User: The target is beta-D-galactosidase Rv1717.

Target sequence: MKLTRASQAPRYVAPAHHEVSTMRLQGREAGRTERFWVGLSVYRPGGTAEPAPTREETVYVVLDGELVVTVDGAETVLGWLDSVHLAKGELRSIHNRTDRQALLLVTVAHPVAEVA

Starting nanobody, numbered sequentially along the chain: EVQLLESGGGEVQPGGSLRLSCAASGFEVSDSYMSWYRQAPGKQREWVSTISTTGEIYYAESVKGRFTISRDNAKNTLYLQMSSLRAEDTAVYYCAKWNRGAKPSSSSSRSSYYWGQGTLVTVKP

Structure prediction before any mutation:
Amino acid sequence: MKLTRASQAPRYVAPAHHEVSTMRLQGREAGRTERFWVGLSVYRPGGTAEPAPTREETVYVVLDGELVVTVDGAETVLGWLDSVHLAKGELRSIHNRTDRQALLLVTVAHPVAEVA
Amino acid sequence: EVQLLESGGGEVQPGGSLRLSCAASGFEVSDSYMSWYRQAPGKQREWVSTISTTGEIYYAESVKGRFTISRDNAKNTLYLQMSSLRAEDTAVYYCAKWNRGAKPSSSSSRSSYYWGQGTLVTVKP
């Protein structure tokens, strides 16, 4: 068992994010995990993640506030405890269009080593 | 005012090539995430390709190796060079500009993308 206190969670840099604070809760900088890592993203009012394809299979869960997640040009509004699954390579962007912060739990698979 | 005008669609045989163009106005294509999307009859719109502000390029798996996105900053135009076309590539193709959006009080930030009207590509069976 490995505990990470949220107040002690290591921050990391998420490229192409604006007004978003990102931290590892488990995996990567927060210690070794085998299958996936878990992060928390804090979206300030107007915060965004610019369009990029997911690098690995991803699940988002909104823990507080409201976020708009756009996939294949289709917008979905996520509120409290709503979740979305993204396959590897899906183009997504994220907007906090509210005047309150939003909390996003992010679960991302580790890359699978390819066999030649 | 942001406007996107696609052109270059038409009918082609399997294995053929087409070049789609998107003339942009009201912004600089080099300053925006620019994308191509497509929608086949009865299907959901799907992402095809994106070019970032710094020139990073992404493709959907279904088009990698066959399609090339590019832009001409002097003409303020986005391109999609399509080759080795297949019947499943038949769709209306849309040019899209990503809207970063402002804080919620801005009505202009309500949509994630500005969309063109589309250009039809038909690959004969």

All structures and outcomes here come from computational prediction, not measurement.

Is mutating the binder's Trp98 to Tyr predicted to improve on the starting sequence?

Expert: No, it is a large predicted step backward. Trp98, in CDR3, lies against target Ala49, Glu50, Pro51, Ser93 and His95 and hydrogen bonds to Ser93. With tyrosine, the binder has no reliable placement. The smaller ring probably cannot reproduce the indole's breadth and hydrogen-bond geometry, so Trp98 stays.

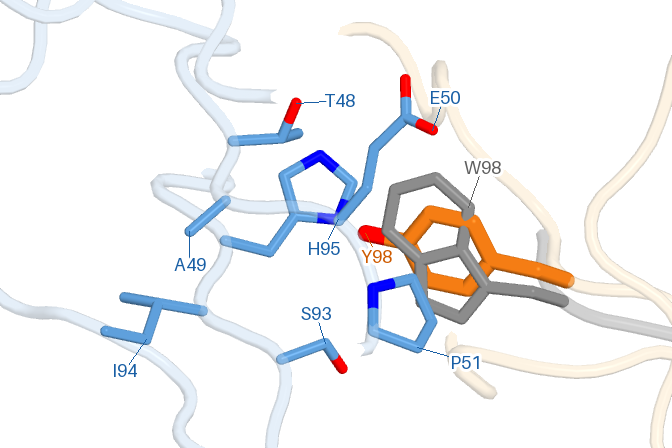
Trp98 to Tyr, with the old side chain in gray, the new in orange, and target residues including Glu50, Pro51, Ser93 and His95 in blue. Each close-up shows one of several predicted models, with close polar atoms joined by dashes; a bond that most other predictions lack is treated as absent in the text.

User: Which direction does predicted binding move with Ser109 to Glu?

Expert: Downward. Ser109, in CDR3, only grazes target Arg97, and the glutamate candidate has no dependable pose. Such a marginal contact does not explain the loss, especially as an acid near arginine might seem favorable. The parent sequence is unchanged.

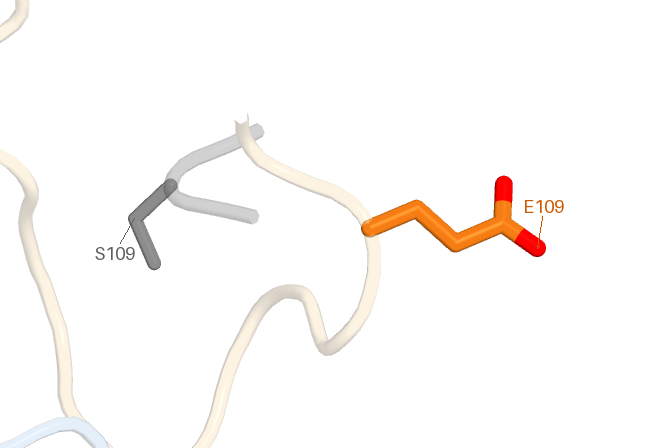
Ser109 to Glu, with the candidate laid onto the parent's pose and no target residue close enough to draw.

User: Is Val29 to Ile expected to enhance or reduce affinity?

Expert: It is expected to do neither. Neither side chain at this CDR1 position keeps contact with the target, which may be why the extra carbon matters little. Elsewhere, binder Pro104 trades contact with target Arg97 for Pro45. Val29 is retained.

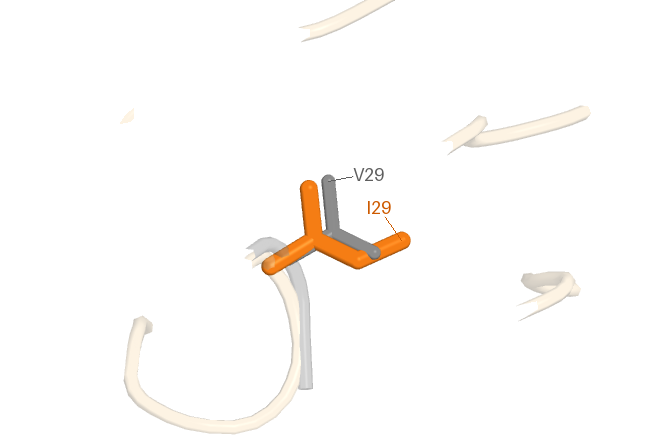
Val29 to Ile, with no target residue near enough to show.

User: How would Ser112 to Asn change the binder's modelled engagement with the target?

Expert: It weakens predicted engagement. Ser112, in CDR3, nestles against target Thr70 and Glu75 and hydrogen bonds to both and to Arg97, while its backbone also bonds to Glu75. The asparagine candidate cannot be placed with confidence. Its amide is polar too, but probably too large for a network arranged around a small hydroxyl. Serine stays.

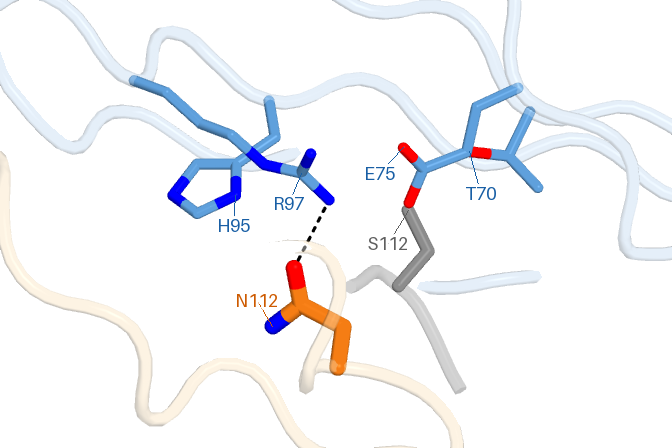
Ser112 to Asn beside target Thr70, Glu75, His95 and Arg97.

User: Is the Tyr58 to Trp candidate predicted to bind more tightly than the parent sequence?

Expert: Yes, much more tightly in the prediction. Tyr58, in CDR2, rests against target Pro53, whereas tryptophan covers Ala52 as well. Binder Thr50 also gains contact with target Leu91. The broader ring plausibly buries more of this nonpolar patch. This candidate becomes the parent sequence.

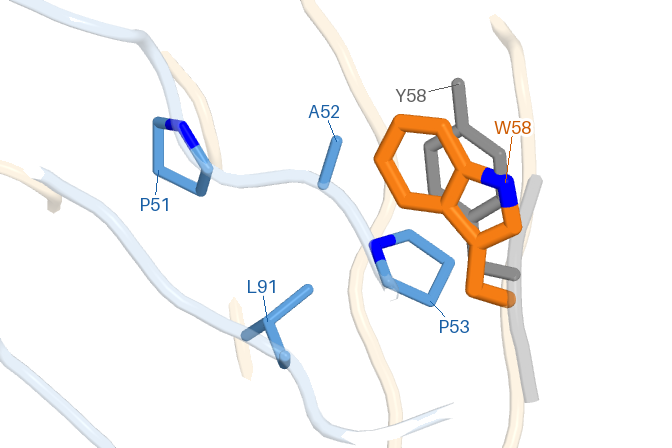
Tyr58 to Trp with target Pro51, Ala52, Pro53 and Leu91.

User: Is Ser112 to Gly a predicted improvement on that new parent?

Expert: No, it is a large step backward. Glycine removes the hydroxyl that bonds to target Thr70, Glu75 and Arg97, and no trustworthy pose emerges. Those side-chain bonds appear important, and glycine's flexibility may also loosen the loop. The mutation is dropped.

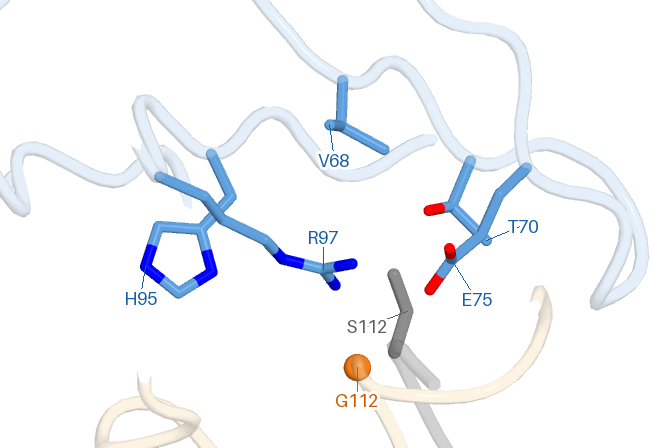
Ser112 to Gly among target Val68, Thr70, Glu75, His95 and Arg97.

User: Which way does computed binding go with Tyr33 to Met?

Expert: It goes down. Tyr33, in CDR1, sits against target Glu50 and Pro51 and hydrogen bonds to Glu50. Methionine keeps only the Pro51 contact, and binder Thr50 loses touch with target Leu91. The likely cost is that methionine has no hydroxyl to offer the carboxylate. Tyr33 remains.

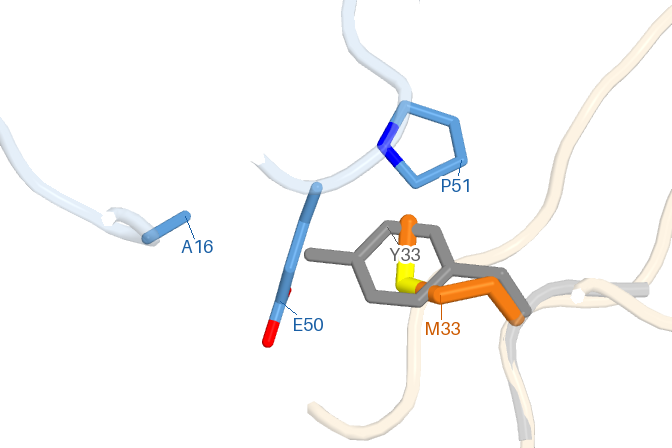
Tyr33 to Met near target Ala16, Glu50 and Pro51.

User: Is Arg110 to Val expected to be affinity-enhancing or affinity-reducing?

Expert: It is expected to be reducing. Both residues at this CDR3 position make a backbone hydrogen bond to target Arg97, so the local contacts do not explain the decline. Binder Thr50 again loses target Leu91, which could reflect a small shift in how the binder sits. Arg110 is kept.

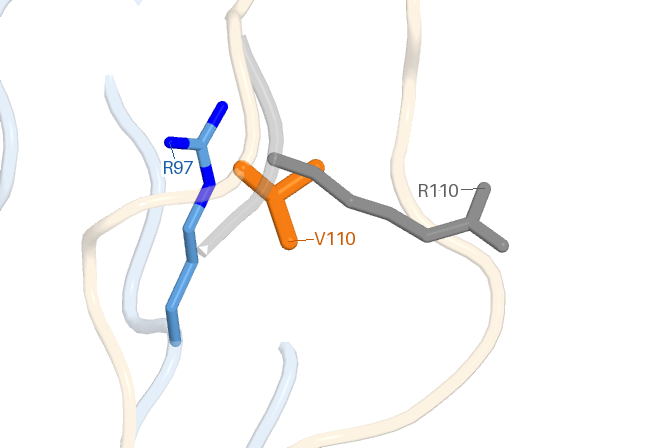
Arg110 to Val next to target Arg97.

User: What would Trp58 to Val together with Pro104 to Tyr do to engagement?

Expert: They greatly weaken predicted engagement. In the parent sequence, Trp58 covers target Ala52 and Pro53, while Pro104, in CDR3, meets target Pro45, Gly46 and Asp99. The double mutant's placement is uncertain. Losing the broad ring at 58 is a plausible cause, but the two effects cannot be separated. Neither mutation carries forward.

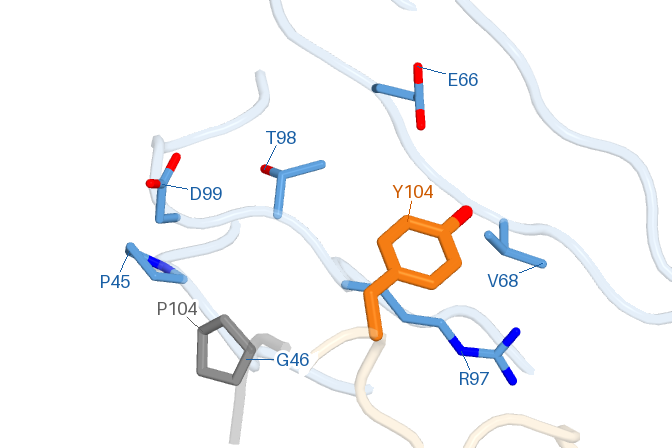
Pro104 to Tyr, with the candidate laid onto the parent's pose, near target residues including Pro45, Gly46, Arg97 and Asp99.

User: Does the Ser105 to Lys candidate bind more tightly than the parent sequence in the predictions?

Expert: No, it is predicted to bind less tightly. Ser105, in CDR3, has no lasting target contact, and lysine only brushes target Glu66 and Arg97. Binder Ala102 gains contact with target Arg97, while binder Thr50 loses target Leu91. The lysine may shift the fit without forming a firm charge pair in return. Ser105 stays.

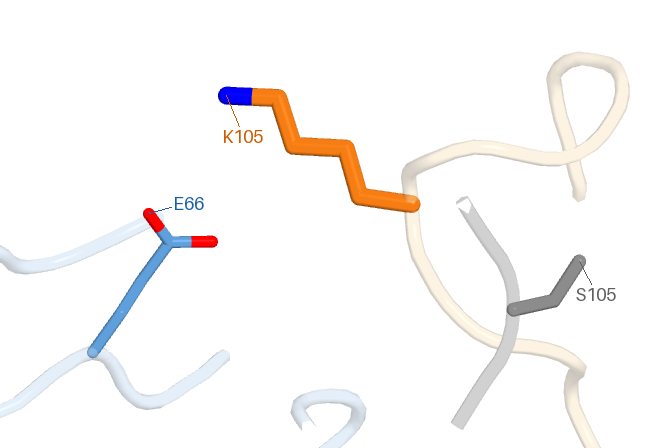
Ser105 to Lys near target Glu66, with the old binder laid onto the new pose.

User: Is Tyr33 to Trp combined with Ser112 to Thr predicted to be an improvement?

Expert: No, it is a major step backward. The parent's Tyr33 hydrogen bonds to target Glu50, and its Ser112 to target Thr70, Glu75 and Arg97. The candidate yields no convincing complex. Tryptophan lacks the phenolic hydroxyl, and threonine's extra methyl could crowd its polar site, so either or both may be responsible. The parent sequence stands.

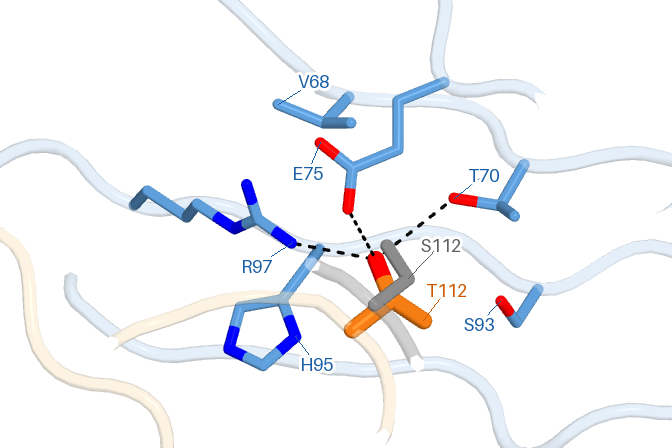
Ser112 to Thr with target residues including Thr70, Glu75, His95 and Arg97.

User: In which direction do Arg100 to Ser and Lys103 to Arg together move predicted binding?

Expert: Upward. Arg100 leans on target His18 and Thr48 and makes a backbone hydrogen bond to His95, whereas serine only skims Thr48 and His95. Also in CDR3, Lys103 has no stable target contact, and its arginine replacement lightly touches target Arg97. These sparser contacts do not account for the gain, and neither mutation can be credited alone. Both enter the parent sequence alongside Trp58.

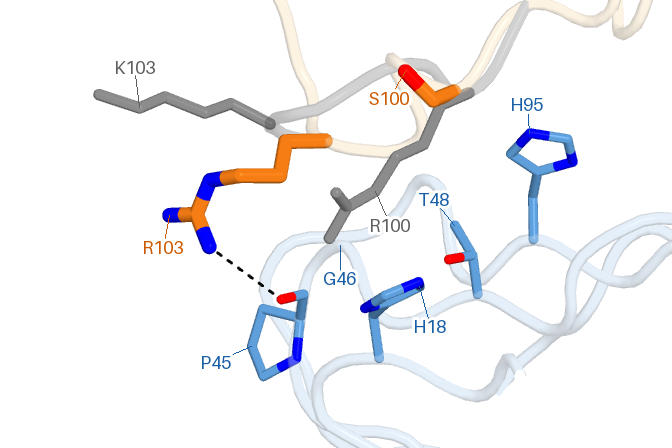
Arg100 to Ser and Lys103 to Arg with target His18, Pro45, Gly46, Thr48 and His95.

User: Is Trp58 to Met expected to raise or lower affinity?

Expert: It is expected to lower it sharply. Trp58 spans target Ala52 and Pro53, and with methionine the binder has no well-defined pose. Since tyrosine also ranks below tryptophan here, the patch seems to favor a broad, rigid ring over hydrophobicity alone. Trp58 is retained.

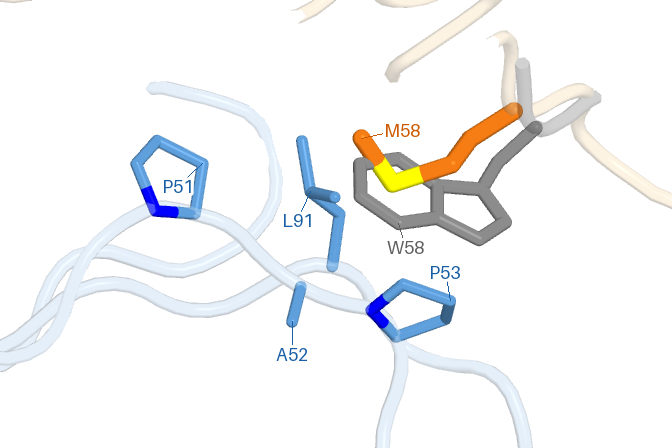
Trp58 to Met beside target Pro51, Ala52, Pro53 and Leu91.

User: How would Trp98 to Tyr change engagement in the current parent sequence?

Expert: It greatly weakens modelled engagement, as it does in the starting sequence. Trp98 now contacts target Thr48 as well as Ala49, Glu50, Pro51, Ser93 and His95, and still hydrogen bonds to Ser93. Tyrosine again leaves the placement unresolved, suggesting that the indole matters in both backgrounds. Trp98 stays.

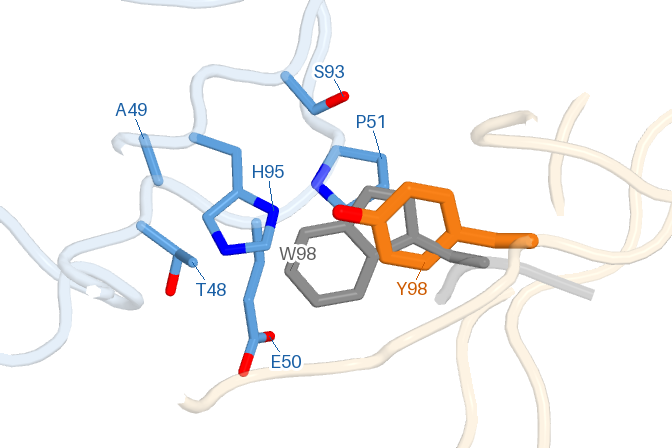
Trp98 to Tyr with target Thr48, Ala49, Glu50, Pro51, Ser93 and His95.

User: Is the Pro104 to Asp candidate computed to bind more tightly than the parent sequence?

Expert: Yes, tighter binding is predicted. Pro104 lies against target Thr98 and Asp99 in this parent, while aspartate makes no persistent target contact, so its own contacts do not explain the gain. Removing proline's backbone constraint may let CDR3 settle differently. The mutation is kept.

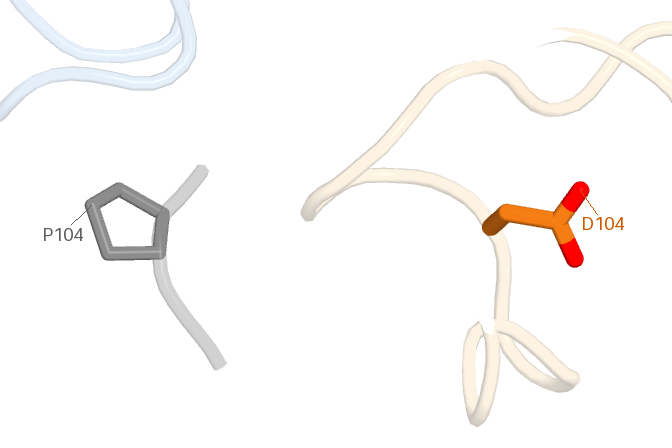
Pro104 to Asp, with the old binder laid onto the new pose and no target residue close enough to draw.

User: Which candidate ranks best overall?

Expert: The one combining Tyr58 to Trp, Arg100 to Ser, Lys103 to Arg and Pro104 to Asp. It ranks far above the start, and its interface is predicted with confidence.

Its sequence: EVQLLESGGGEVQPGGSLRLSCAASGFEVSDSYMSWYRQAPGKQREWVSTISTTGEIWYAESVKGRFTISRDNAKNTLYLQMSSLRAEDTAVYYCAKWNSGARDSSSSSRSSYYWGQGTLVTVKP

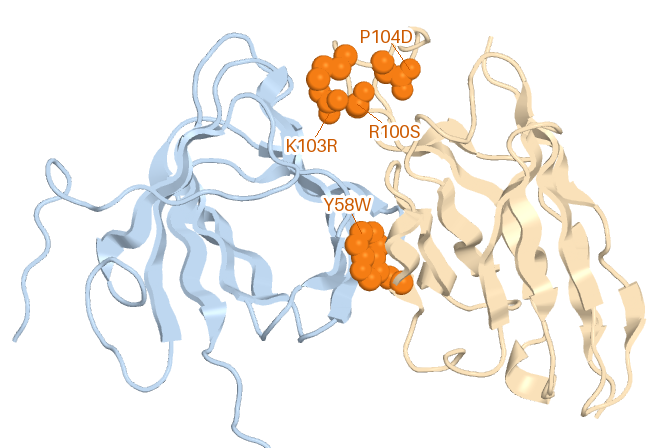
The whole final complex, with the target in pale blue, the binder in pale orange and side chains that differ from the start as orange spheres.

User: What does this target want from a binder?

Expert: The predictions favor aromatic rings along the target stretch from Thr48 to Pro53. Tryptophan suits binder position 98, where it also hydrogen bonds to target Ser93, and position 58, over target Ala52 and Pro53. Tyrosine at 33 supplies both a ring and a hydrogen bond to target Glu50. At binder position 112, they favor serine's small hydroxyl among target Thr70, Glu75 and Arg97.

Around these anchors, binder Asn99 and Arg110 make backbone hydrogen bonds to target His95 and Arg97, respectively. In the best candidate, Arg103 rests on target His18 and forms a salt bridge with Glu50, though its contribution is never isolated. That loop fares better with Ser100 and Arg103 together, and with aspartate instead of proline at 104. Framework Tyr37, Trp47 and Trp115 cover target Asp72, Gly73 and Leu91 between them, but no mutation tests their preferences.

The predictions argue against shrinking Trp58 or Trp98, replacing Tyr33 with methionine, or swapping Ser112 for glycine or asparagine. They also disfavor lysine at 105, glutamate at 109 and valine at 110, so even CDR3 positions with little side-chain contact call for care.